The target is D-arabinose 5-phosphate isomerase from Methanomassiliicoccales.

Target sequence: MVDIEKSFQETLVGDVYEILVQEPVVIRQGTKIRDAIEEMLRNPTSHVVYVVDDDMKLVGAVTTAAVLEMIGYKVGVMGASTLSFLRFMRDTLKDDIDSAMRKVSSVKRETRITDALNIMIKNRWDSLPVVDDEGRLVGELVSLELFHKGKDLFE

Starting minibinder: SNIYLSPKVISNMRKMVKIVKDSDSSDEAKAEVERLMSLVLRDVEADNGPEGLEEAVLIIALMIS

All structures and binding outcomes here are computed predictions, not measurements.

The first trial, L58R, ranks far lower than the starting design, which remains the parent. On the binder's third helix, L58 lies against the target's I37, L41 and L68. Arginine reaches target M40 and hydrogen-bonds to T64 but leaves L68, and that bond probably cannot pay for placing a charge among hydrophobic side chains.

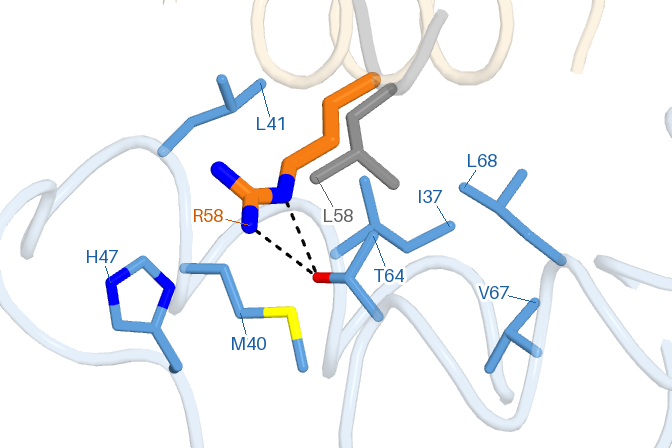
L58R, with the old side chain gray, the new one orange and target residues, including I37, L41, T64 and L68, blue. The close-ups each come from a single predicted structure, whose polar contacts are dashed; only those that persist from model to model count as bonds in the text.

Together, E55M, L58Y and L62T underperform in silico. M55 settles against target L41, and Y58 keeps the leucine's partners while hydrogen-bonding to the target's T64 backbone. However, T62 trades target E38 and L41 for I37, and binder V57 loses target Y73. Lost packing or a buried hydroxyl could be responsible.

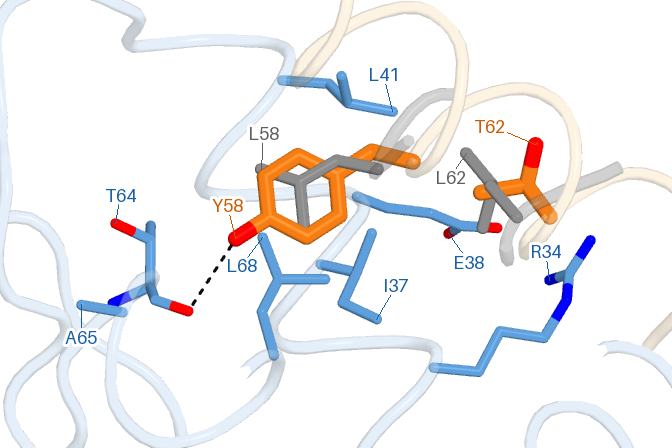
L58Y and L62T near target I37, E38, L41, T64 and L68.

S23P ranks level with the parent and is not kept. Either residue in this binder loop only grazes target R87, and binder V20's loss of packing against that arginine has no evident cost.

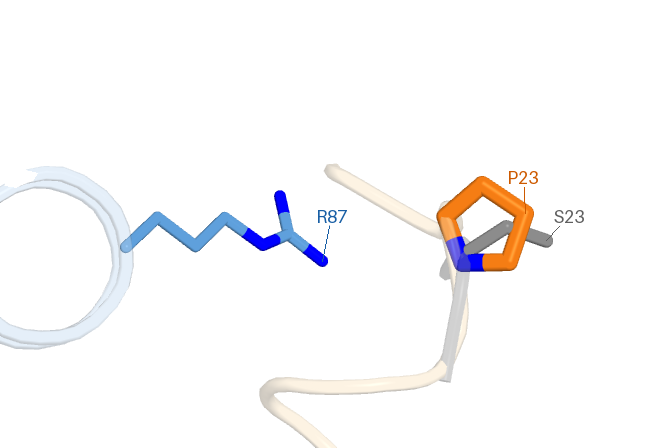
S23P beside target R87.

The combination of E34S, L58Y and A61D is predicted to destabilize the complex severely. No reliable pose emerges, so the new contacts are unknown. In the parent, binder E34 hydrogen-bonds to target T82 and binder A61 nestles against target M89 and L93, which makes a charge at 61 one plausible culprit.

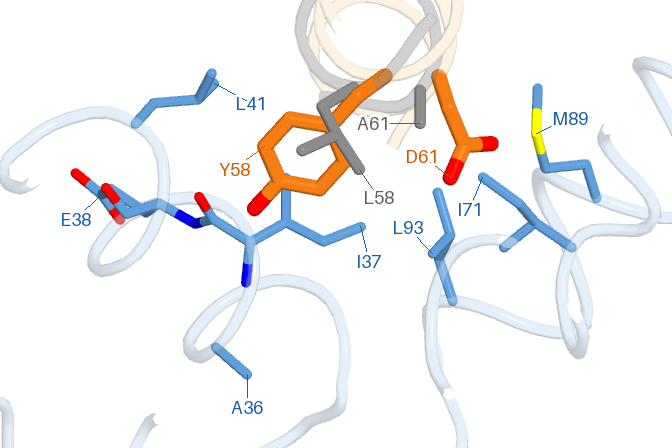
A61D and L58Y, overlaid on the parent's pose, near target I37, L41, M89 and L93.

E34Q, E54F and S65E, made together, rank far lower. Q34 loses the hydrogen bond to target T82, and F54 retains target L68 but not Y73. At the binder's end, E65 forms a salt bridge with target R34 while giving up L93. The new ion pair apparently cannot offset these scattered losses.

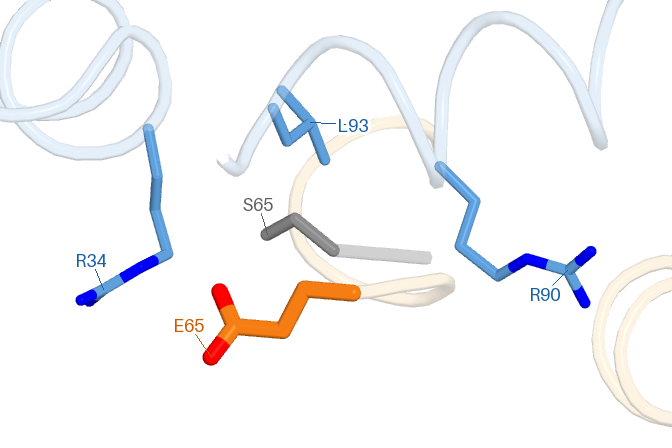
S65E with target R34, R90 and L93.

A29S leaves predicted binding about unchanged, and the parent stands. This second-helix alanine merely brushes target L83, and serine finds no lasting partner. Binder E34 also loses its hydrogen bond to target T82, suggesting that this bond alone is dispensable.

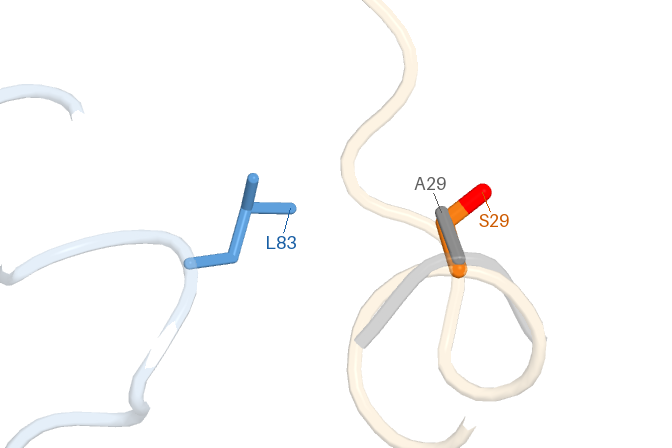
A29S beside target L83.

A trial of S25A, L53M and L58I underperforms heavily in silico. A25 drops the hydrogen bond to target R87, and M53 makes no persistent contact. I58 holds target L68 but loses I37 and L41, while binder I59 and I64 also shed packing. A β-branched residue may fit poorly at 58, though the trial does not isolate it.

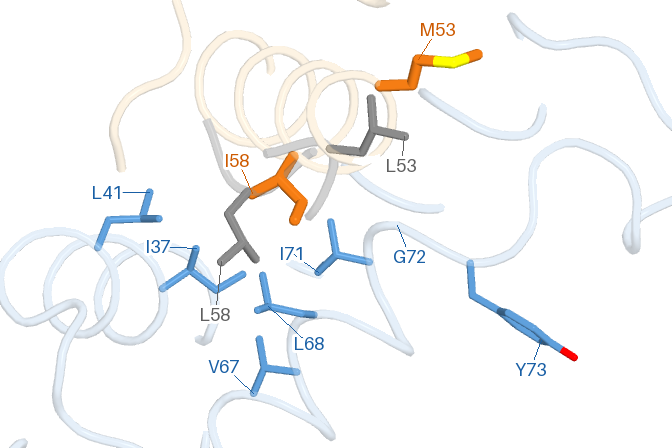
L58I and L53M near target I37, L41, L68 and Y73.

Combining E34K, E54N and A61R is predicted to diminish binding sharply. The variant cannot be placed with confidence. The parent's glutamates meet target T82, L68 and Y73, but my main suspect is the long, charged arginine, introduced where only a methyl group faced target M89 and L93.

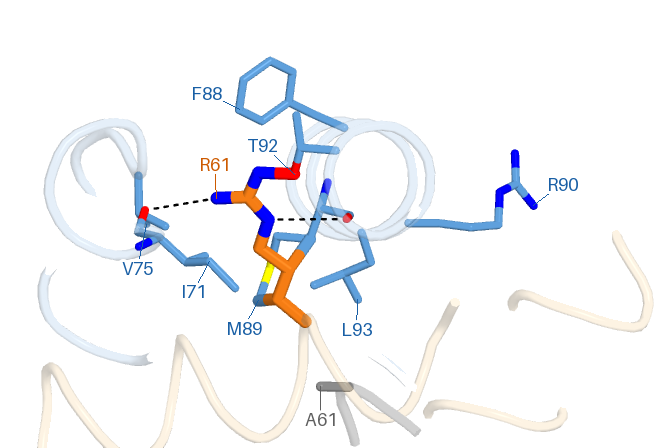
A61R with target residues including I71, M89 and L93.

V20R, on the first helix, ranks neither higher nor lower and is set aside. Arginine keeps valine's packing with target L86 and R87 and adds L83, but approaches the like-charged R90. Packing grows elsewhere while backbone hydrogen bonds to target R87 disappear, so gains and losses may cancel.

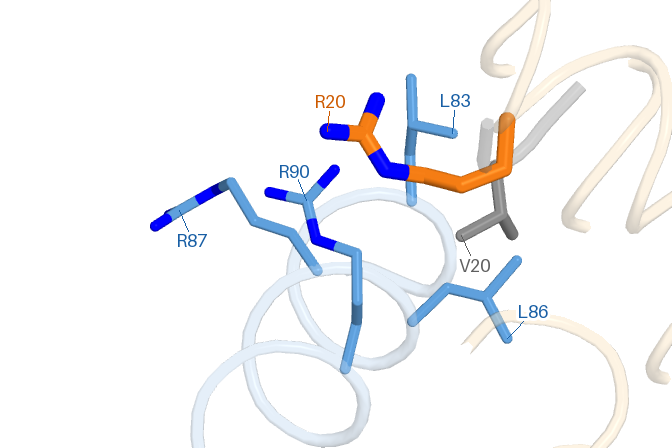
V20R among target L83, L86, R87 and R90.

E54N alone performs like the parent in silico and is not retained. Asparagine stays against target L68 and lets go of Y73. That tolerance points toward E34K, A61R or their combined effect as the trouble in the earlier triple mutant.

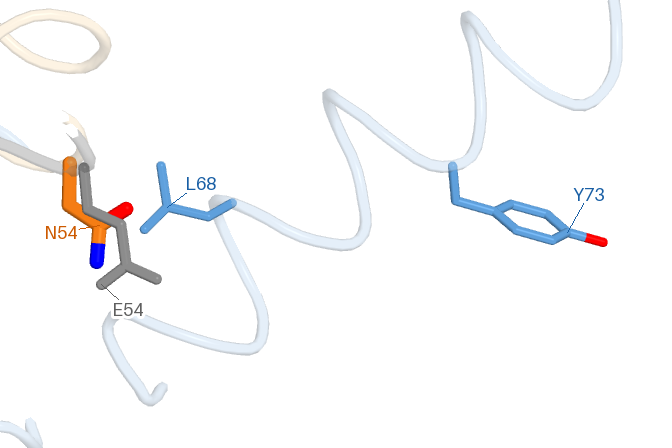
E54N beside target L68 and Y73.

I19F, A29N and L58F jointly outperform the parent in silico, and all three pass into the new parent. F58 keeps target I37, L41 and L68 and extends to M40, T64, V67 and I71. By contrast, F19 only skims target L83 and R87, which isoleucine engaged, and N29 has no stable contact. The mutations are not separated, but the contacts suggest that a nonpolar ring fills this hydrophobic pocket more completely than leucine, without arginine's charge or tyrosine's hydroxyl.

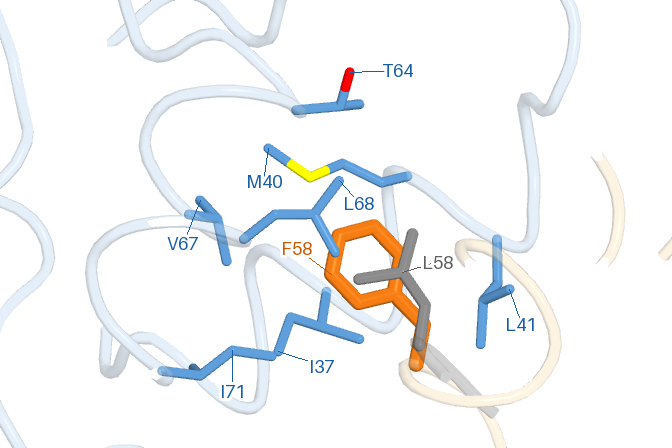
L58F among target I37, M40, L41, T64, V67, L68 and I71.

Against this parent, V20E, M37Q and A61L together rank far lower, with no trustworthy pose to inspect. V20 had rested on target L86 and R90, M37 on target T82, F85 and L86, and A61 on target M89 and L93. Added polarity at the first two sites, or bulk at the third, could disrupt that packing.

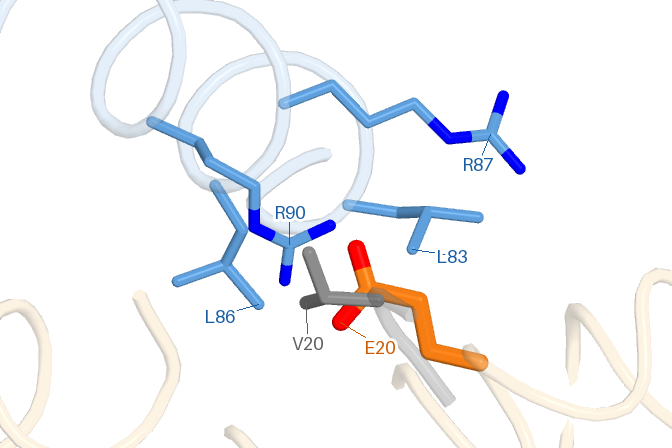
V20E with target L83, L86, R87 and R90.

A61F by itself is predicted to destabilize the complex greatly, and again the binding mode is uncertain. Phenylalanine should suit target M89 and L93 chemically, so the likely problem is room. Alanine seems to let the helices approach closely, consistent with the poor showing of every variant carrying something larger here.

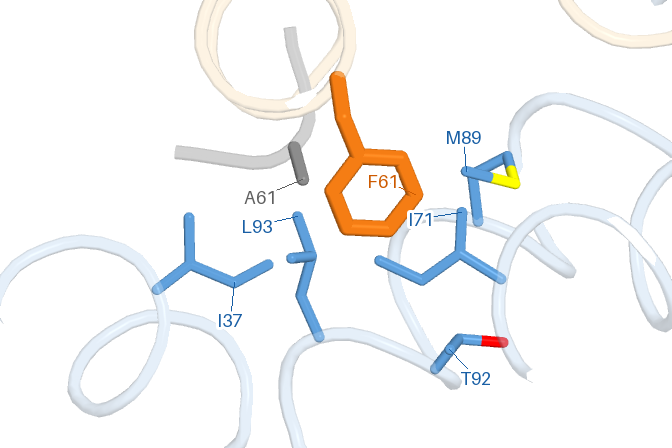
A61F near target I37, I71, M89 and L93.

V57I makes no appreciable difference to the ranking and is dropped. Isoleucine keeps target Y73 and exchanges M89 for L68, while the binder's own L41 parts from target V77. The extra methyl group appears to redistribute packing without improving it.

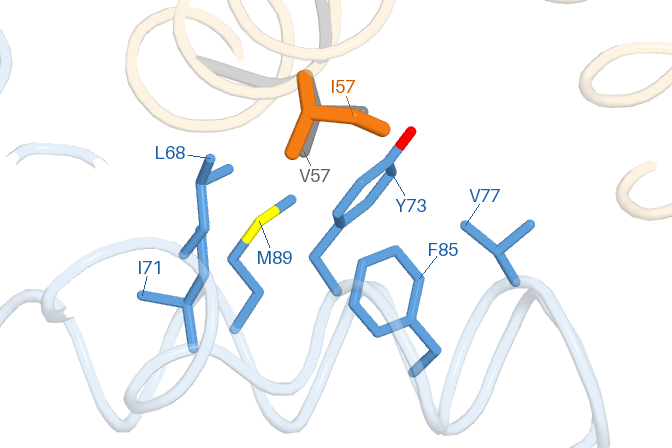
V57I with target residues including L68, Y73, V77 and M89.

V20F is predicted to boost binding and joins the parent. The ring keeps valine's packing against target L86 and R90 and adds R87, although a backbone hydrogen bond to R90 goes. Target R87 also swaps a hydrogen bond with binder S25 for a salt bridge with binder D24. An aromatic face probably covers the leucine and the arginines' aliphatic stems better than valine, without the repulsion that R20 risks.

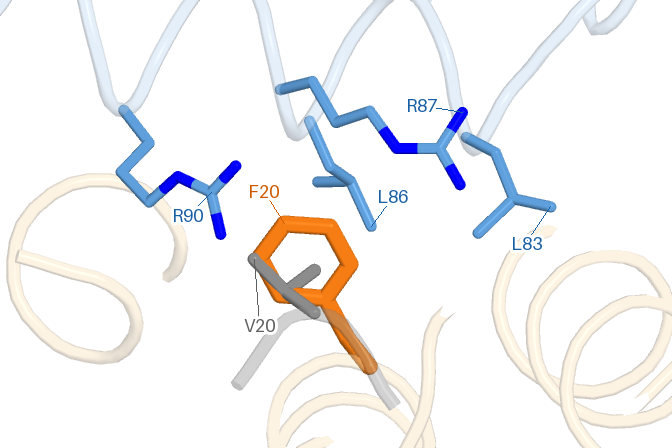
V20F among target L83, L86, R87 and R90.

L62Q ranks alongside the parent, so leucine stays. Glutamine still lies against target I37 and E38 and hydrogen-bonds to the R34 backbone, but loses target L41. The polar bond may roughly compensate for the reduced packing.

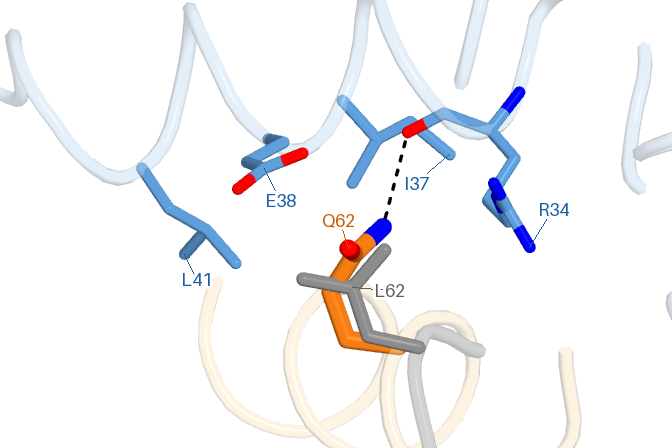
L62Q beside target R34, I37, E38 and L41.

The best design overall carries I19F, V20F, A29N and L58F, ranks higher than the start and has a confidently predicted interface.

Its sequence: SNIYLSPKVISNMRKMVKFFKDSDSSDENKAEVERLMSLVLRDVEADNGPEGLEEAVFIIALMIS

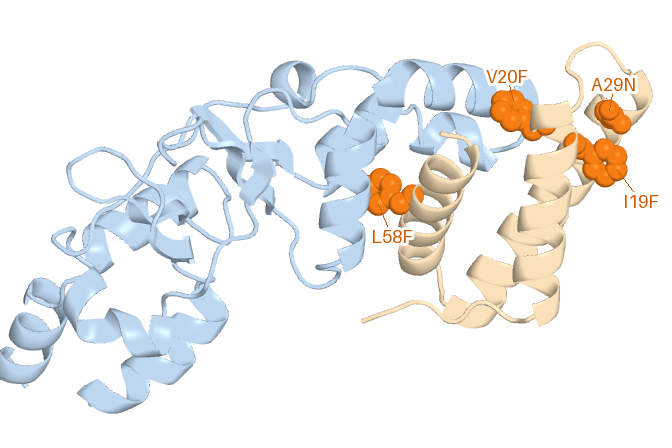
The whole final complex, with the target pale blue, the binder pale orange and side chains that differ from the start as orange spheres.

For this target, the predictions favor a largely hydrophobic face centered on the binder's third helix, with side-chain size matched to each site. The best design puts phenylalanine at 58, in the pocket lined by target I37, M40, L41, V67, L68 and I71, though that mutation is only tested with others. Position 61 favors a small alanine against target M89 and L93, and position 20 a phenylalanine across target L86, R87 and R90. Binder M37, V57 and I64 extend the nonpolar surface, while D24, E34 and S65 make polar contacts with target R87, T82 and R34, respectively.

Binder positions 54 and 62 tolerate an amide, with no predicted gain. The predictions argue most clearly against arginine at 58 and bulk at 61. More tentatively, because the evidence comes from combined mutations, they disfavor tyrosine or isoleucine at 58 and a charge at 61.